Antibody Fv variants against the UPF0125 protein HNR38_000361

The site on HNR38_000361, a UPF0125 protein from Gammaproteobacteria, poses a mixed chemical problem. One loop presents a phenylalanine, a glycine and a lysine in succession, with acidic and basic residues nearby, so an antibody must cover a hydrophobic ring while satisfying charges and backbone polar groups. All structures and outcomes described here are computational predictions, with no experimental test behind them.

Target sequence: MQVEVAYARPDKQRIVPVKVPEGTTVLEAVKLSGITEVFPEIEPDAIDMGIFGKVVKSPSEQALREGDRIELYRPLKIDPKQARLNRARKKG

Starting Fv: VH: QVQLVQSGAEVKKPGASVKVSCKASGYTFAFYGIHWVRQAPGQGLEWMGYIFHLFGLTKYNEKFRGKATMTSDTSASTAYMELSSLRSDDTAVYYCARLSGSGYSFGYWGQGTTVTVSS VL: DIVMTQSPSTLSASVGDRVTITCKASQDISKYLAWYQQKPGKAPKLLISDASTLQSGVPSRFSGSGSGTEFTLTISSLQPDDFATYFCQQYYTRDLTFGQGTKLEIK

Backbone model:
């Protein structure tokens, strides 16, 4: 199936199309996309991910649908401890 | 409790612009985008698009591309929609909405902002 | 775009009646359909998601069914508070579309 991974900064944005097997998770598709080669600041295991303007609680468990666009939350200045706390609350 | 509170009604002349605000409370604003839905008098609902992050994670219904500009101020937990080059057929109620915590339906709505465009 | 067609456009019924509103999609949308209630001057209220999942706080007289291209909203025993316009909405695609609405008049 075809999905997209999107990330935008004020100076640069990229939408990376990714062809993945059915049942591929949100996190798997982000790792397969190679978007971290374009934007090295992206940490796939720590960054918040959204679909259709809603943050995904468990990117490692949520399967994608044909045509989904995964939206990577641009990290402001977030210390790593706070990022873990944010993920825990979303799973909660 | 989740609340979306919109700015008040606007009366505008053709050719003007208007900026509608939607202030969110009761949830982590950064985790949910704000969608905009219009309803012309006596008509149904039209999805206009959404904004998720201030710096460009938007999606517009093509009908409203170039007409609507969606922005947000995360520090104020507020989303905005600006309508440019207003025409009389832009007269409508404009709602902001947020997705439910589960699924992809609109569980939360603002009260609506009436925009009237008349000469 | 996926066109959502509701029928009837207007429905008159009495308190206590069983009421059914139909929504047809121009293509298969699986179960990705929501129903909303809207009263005059108010924002829409979500009643049902995923074709049949009743939202918290919605009376059990409301039910939804269907999948694919045909969906129904049923009110098992109409109450005075149910006078409203009802909209279906698909979210199978990320280009959301609504039905044109069904106005339910109670008399």
């Amino acid at each position: 199936m075809q999905v997209e991974v999107a990330y935008a900064r004020p100076d640069k944005q990229r939408i990376v199309p990714v062809k993945v097997p059915e049942g591929t998770t949100v996190l798997e598709a982000v790792k397969l996309s190679g978007i971290t080669e374009v934007f090295p600041e992206i940490e796939p295991d720590a960054i918040d991910m959204g679909i259709f303007g809603k943050v995904v609680k468990s990117p490692s468990e949520q399967a994608l649908r044909e045509g989904d666009r995964i939206e990577l939350y641009r990290p402001l200045k977030i210390d790593p401890k706070q990022a873990r706390l944010n993920r825990a609350r979303k799973k909660g | 409790q989740v609340q979306l509170v919109q700015s008040g009604a606007e009366v505008k002349k053709p050719g003007a612009s208007v900026k509608v605000s939607c202030k969110a409370s009761g949830y982590t604003f950064a985790f949910y985008g704000i969608h905009w839905v219009r309803q012309a008098p006596g008509q149904g609902l039209e999805w206009m698009g959404y904004i998720f992050h201030l710096f460009g994670l938007t999606k517009y219904n093509e009908k409203f591309r170039g007409k609507a500009t969606m922005t947000s101020d995360t520090s104020a937990s507020t989303a905005y929609m600006e309508l440019s080059s207003l025409r009389s057929d832009d007269t409508a109620v404009y709602y902001c909405a947020r997705l439910s915590g589960s699924g992809y339906s609109f569980g939360y709505w603002g009260q609506g902002t009436t925009v009237t465009v008349s000469s | 775009d996926i066109v959502m067609t509701q029928s009837p456009s207007t429905l008159s019924a009495s308190v206590g009646d069983r009421v059914t509103i139909t929504c047809k999609a121009s293509q298969d949308i699986s179960k990705y359909l929501a129903w909303y209630q809207q009263k005059p001057g108010k924002a829409p209220k979500l009643l049902i998601s995923d074709a049949s999942t009743l939202q918290s706080g919605v009376p059990s007289r409301f039910s939804g069914s269907g999948s694919g291209t045909e969906f129904t909203l049923t009110i098992s025993s109409l109450q005075p508070d149910d006078f409203a316009t009802y909209f279906c909405q698909q979210y199978y695609t990320r280009d959301l579309t609504f039905g044109q609405g069904t106005k339910l008049e109670i008399k």

Numbering is sequential along each chain. Antibody residues are marked heavy or light, and unmarked residues belong to the target. Each mutant is compared with the working design, the best so far, which is initially the starting Fv.

The first mutant is heavy H35Q/light Y92N. The histidine lies against F52 and hydrogen-bonds to its backbone, while the tyrosine bonds to R65 through its own backbone. Predicted affinity is about the same, and neither mutation is kept. Both new residues only graze the target, suggesting that the lost bonds contribute little net stability.

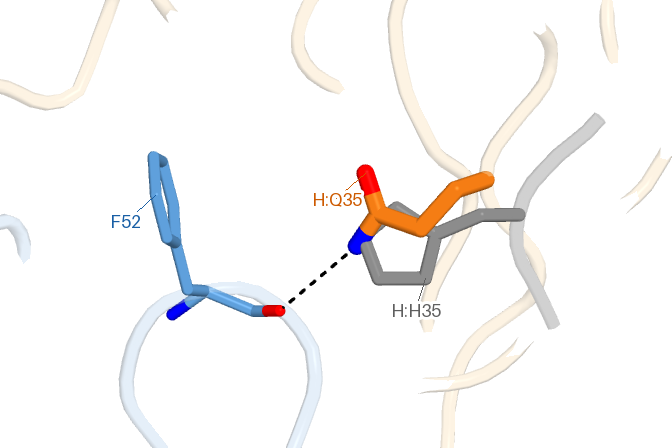
Heavy H35Q beside F52, with the old side chain in gray, the new one in orange and the target in blue. These views use one predicted model apiece and draw its polar contacts as dashes; the text follows the consensus of the predictions, so the two can differ.

Heavy F55G removes a CDR-H2 ring that rests on P10 and R74. The mutant comes out level in the prediction and is set aside. Glycine brushes A8 and Q13, heavy L54 and heavy L57 gain contact with Y73 and A6 respectively, and heavy W47 loses F52. These changes may cancel.

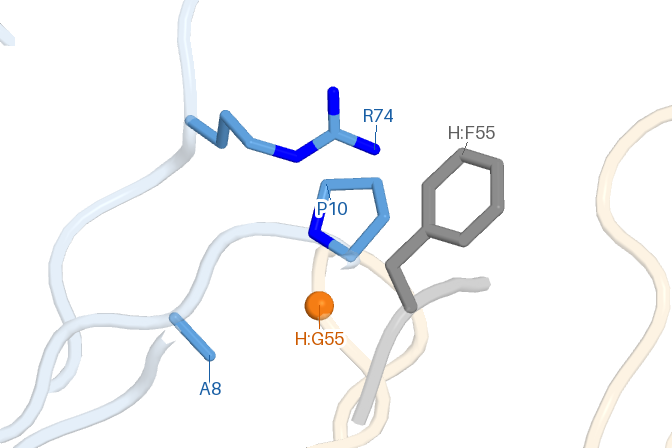
Heavy F55G with target A8, P10 and R74.

Heavy F31K replaces a CDR-H1 residue that touches V55 and shares a backbone hydrogen bond with it. The modelled interface improves, and this becomes the working design. Lysine preserves both interactions, and heavy L54 now meets Y73 and R74. A positive charge may suit this position because the acidic D48 is nearby.

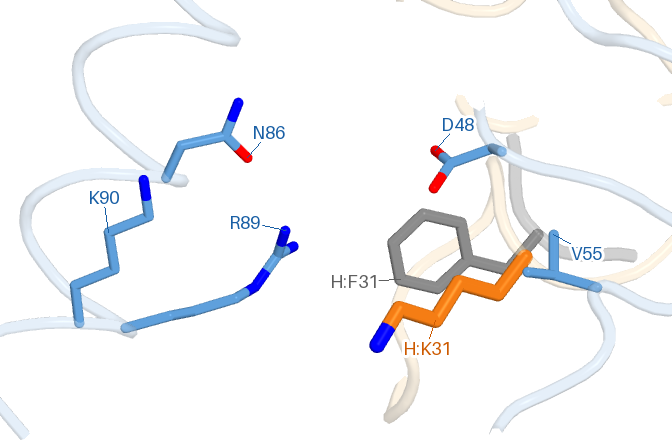
Heavy F31K with target D48, V55, N86, R89 and K90.

Heavy G33Y adds a ring where CDR-H1 bonds to G53, backbone to backbone. Predicted affinity is far lower, and glycine stays. The mutant cannot be placed reliably on the target, probably because the closely approaching backbones leave no room for tyrosine.

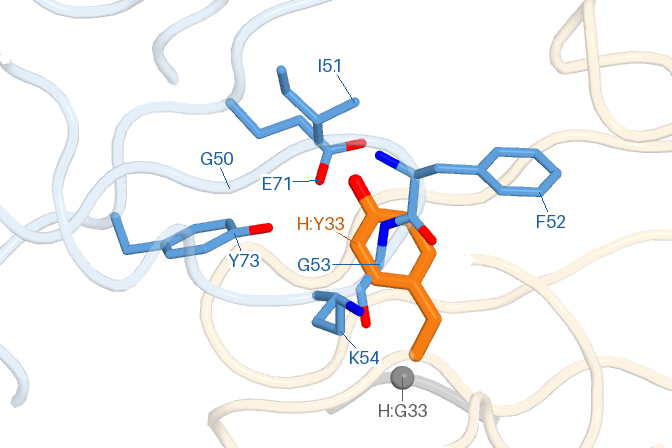
Heavy G33Y laid onto the earlier design's pose, with target G50 through K54, E71 and Y73.

Heavy F55G is next made alongside heavy K31, again removing the ring from P10 and R74. The modelled interaction is essentially unchanged, and the working design stands. Glycine makes only a glancing contact with A8, so the ring appears dispensable.

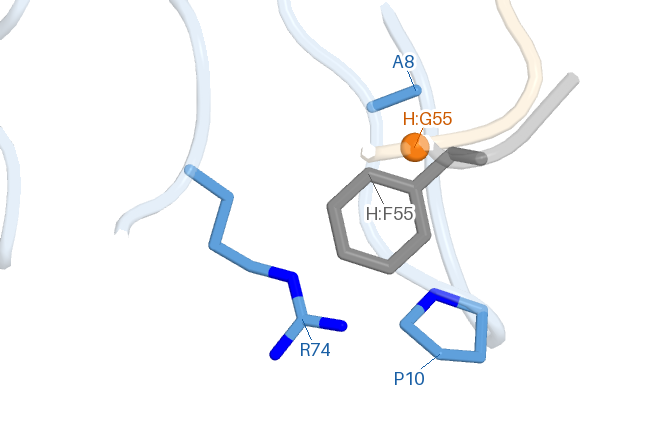
Heavy F55G near target A8, P10 and R74.

Heavy F52I/light L96P alters a CDR-H2 ring currently touching G53 and Y73, and a CDR-L3 leucine touching target F52. This mutant is a far better predicted binder, and both mutations are carried forward. Isoleucine lies against E71 and Y73, proline maintains contact with target F52, and heavy L57 reaches A6. Heavy Y50 loses its bond to R69, and heavy L54 leaves Y73 and R74. The smaller side chains may let the loops seat better, and proline may stiffen CDR-L3, but the two contributions cannot be separated.

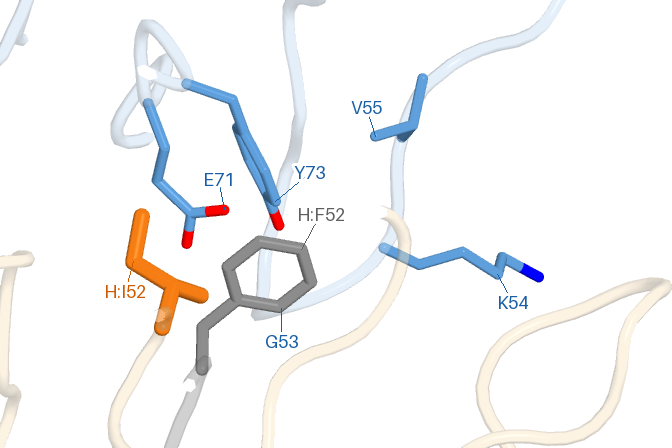
Heavy F52I with target G53, K54, V55, E71 and Y73.

Heavy I52T/Y104F changes that isoleucine, next to E71 and Y73, and a CDR-H3 tyrosine that covers I51, F52 and K54. The pair comes out behind in the prediction and is dropped. Both replacements keep the same partners, and light Y32 gains a hydrogen bond to R65, so the contacts do not explain the decline. Either the added polarity of threonine or the missing tyrosine hydroxyl could matter.

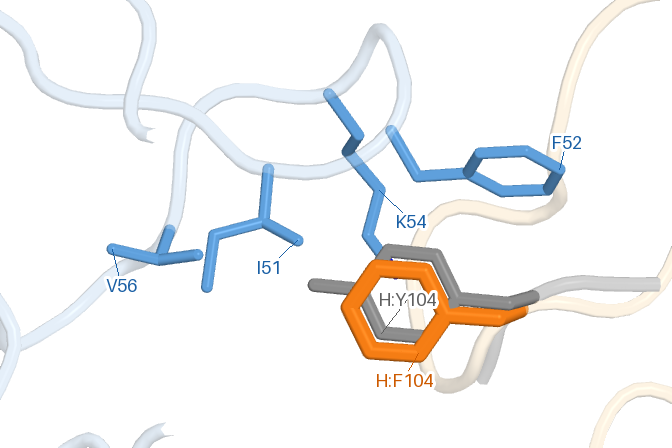
Heavy Y104F with target I51, F52, K54 and V56.

In heavy Y27W/K59W, tryptophans replace a CDR-H1 tyrosine with no persistent target contact and a CDR-H2 lysine that just reaches R69. The modelled interaction gets weaker, and neither is retained. Heavy W27 also makes no lasting contact, while heavy W59 leans on R69 and the backbone bond from heavy T58 to R69 disappears. The indole may displace the arginine, although an effect within CDR-H1 is also possible.

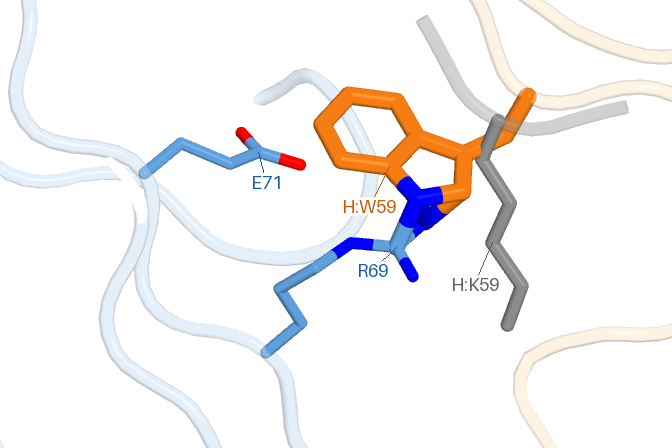
Heavy K59W with target R69 and E71.

Heavy G33A/Y50F modifies the glycine bonded to G53 and a CDR-H2 tyrosine that contacts F52, G53 and E71, hydrogen-bonding to the last. The modelled interface deteriorates sharply, so the working design is unchanged. Alanine keeps the backbone bond and presses against G53, whereas phenylalanine retains only F52. Crowding by the methyl group, loss of the bond to E71, or both may be responsible.

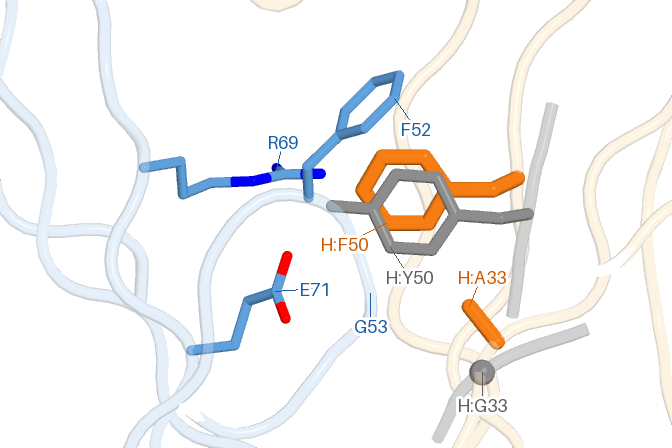
Heavy G33A/Y50F with target F52, G53, R69 and E71.

Heavy Y32D puts an acid in place of the CDR-H1 ring lying along K54. The result is a poorer predicted binder, which is not kept. Aspartate skims G53, K54 and V55 without forming a salt bridge. Heavy Y50 regains its bond to R69 and heavy I52 meets G53, but heavy K31 loses its backbone bond to V55. The ring probably both covers the lysine and positions the loop.

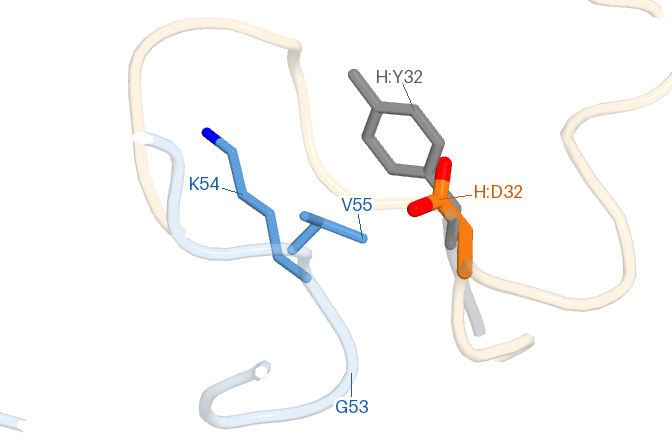
Heavy Y32D with target G53, K54 and V55.

Heavy G103L/light P96M enlarges a CDR-H3 glycine whose backbone bonds to K54 and the proline next to F52. This mutant falls far behind in the prediction and is discarded. Both interactions persist, but heavy K59 now sits near the similarly charged R69. That repulsion may contribute, as may altered loop geometry, since glycine and proline have backbone preferences that other residues reproduce poorly.

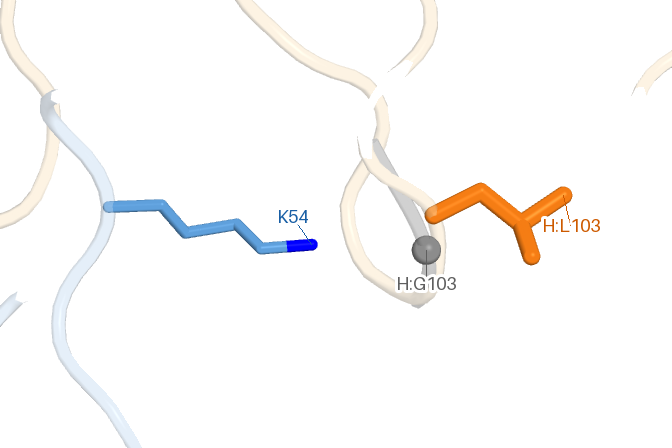
Heavy G103L with target K54.

Heavy F55G is now made in the background containing heavy I52 and light P96, where the ring rests only on P10. Predicted affinity is higher, and the mutation joins the working design. Glycine lightly touches A8, R9, P10 and R74, while neighbouring heavy L54 settles against Y73 and R74 and forms a backbone-to-backbone bond with R74. Neither earlier glycine mutant gains this bond, which suggests that the added flexibility helps only when the surrounding loops are suitably seated.

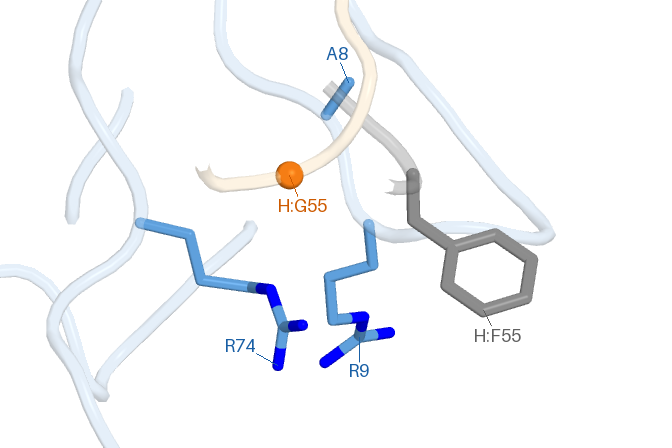
Heavy F55G, with the old binder laid onto the new pose, near target A8, R9 and R74.

Heavy A30M lengthens a CDR-H1 side chain in marginal contact with Y73. Predicted affinity hardly moves, and alanine is retained. Methionine engages Y73 no more closely, and heavy L57 loses contact with Q13. The position appears peripheral.

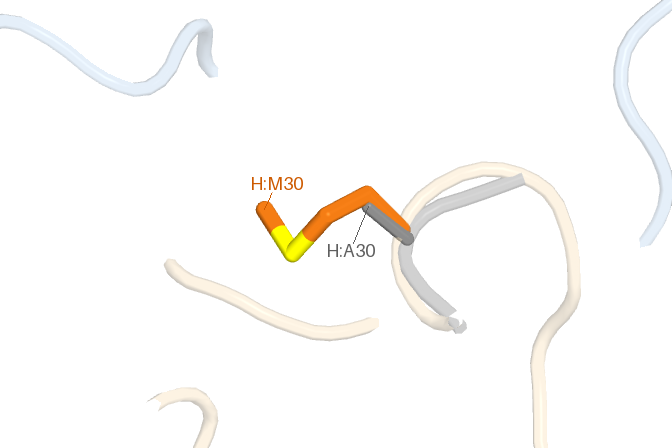
Heavy A30M, with no target residue close enough to be drawn.

Heavy Y32D/L54Y replaces the ring along K54 and the leucine that contacts Y73, R74 and L76 and bonds to the R74 backbone. The modelled interface deteriorates, and the pair is rejected. Aspartate bonds to the V55 backbone, while the new tyrosine keeps Y73 and L76 but loses R74. Heavy K31 trades its backbone bond with V55 for one to Y73, and heavy I52 gains G53. Heavy T58 loses its bond to R69, and heavy F106 leaves F52. Because heavy Y32D is unfavorable alone in an earlier background, it may account for the decline without any penalty from heavy L54Y.

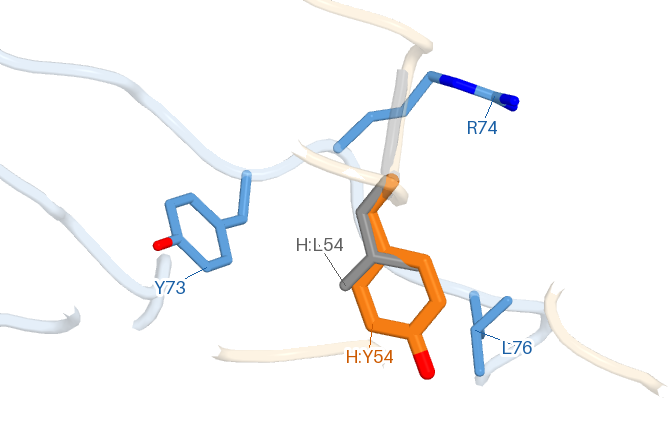
Heavy L54Y with target Y73, R74 and L76.

Heavy Y50K substitutes a positive charge for the tyrosine that spans F52, G53 and E71 and bonds to E71. The modelled interaction gets much weaker, and tyrosine remains. Lysine still touches F52 and G53 and forms a salt bridge with E71, but it lies close to R69. Heavy L54 loses Y73 and its bond to R74, and heavy T58 loses its bond to R69. A neutral ring with a hydroxyl seems to suit these adjacent opposite charges better than a cation does.

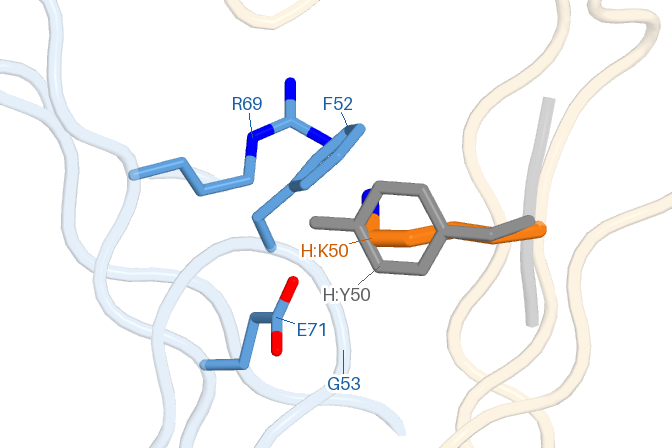
Heavy Y50K with target F52, G53, R69 and E71.

The best design overall carries heavy F31K/F52I/F55G and light L96P. It is a far better predicted binder than the starting Fv, and its interface is modelled with confidence.

Final Fv: VH: QVQLVQSGAEVKKPGASVKVSCKASGYTFAKYGIHWVRQAPGQGLEWMGYIIHLGGLTKYNEKFRGKATMTSDTSASTAYMELSSLRSDDTAVYYCARLSGSGYSFGYWGQGTTVTVSS VL: DIVMTQSPSTLSASVGDRVTITCKASQDISKYLAWYQQKPGKAPKLLISDASTLQSGVPSRFSGSGSGTEFTLTISSLQPDDFATYFCQQYYTRDPTFGQGTKLEIK

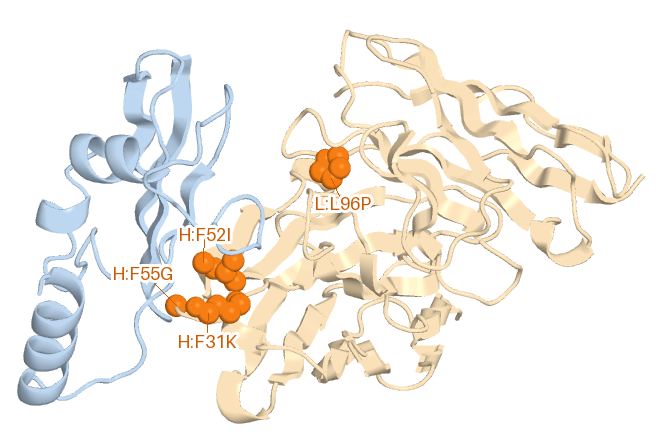
The whole final complex, with the target in pale blue, the antibody in pale orange and side chains that differ from the start as orange spheres.

The predictions favor a binder that surrounds target F52 with rings and nonpolar surface, supplied here by heavy H35, W47, Y50, L99, Y104 and F106 and by light R94 and P96. Backbone hydrogen bonds hold the rest of that loop: heavy G33 to G53, heavy K31 to V55, and heavy S100, G101 and G103 to target K54. Salt bridges join heavy K31 to D48 and light R94 to D68.

On the heavy chain, the preferred side chains are lysine at 31 and tyrosine at 32 and 50, with glycine best left at 33 and 103. Compact heavy I52 and light P96 are favored as a pair, and in their presence heavy G55 appears to help heavy L54 engage R74. The changes to avoid are bulk at heavy 33, an acid at heavy 32 and a positive charge at heavy 50. Less certainly, because each appears only in a double mutant, the predictions also disfavor heavy A33, F50, T52, W59, L103 and F104, and light M96.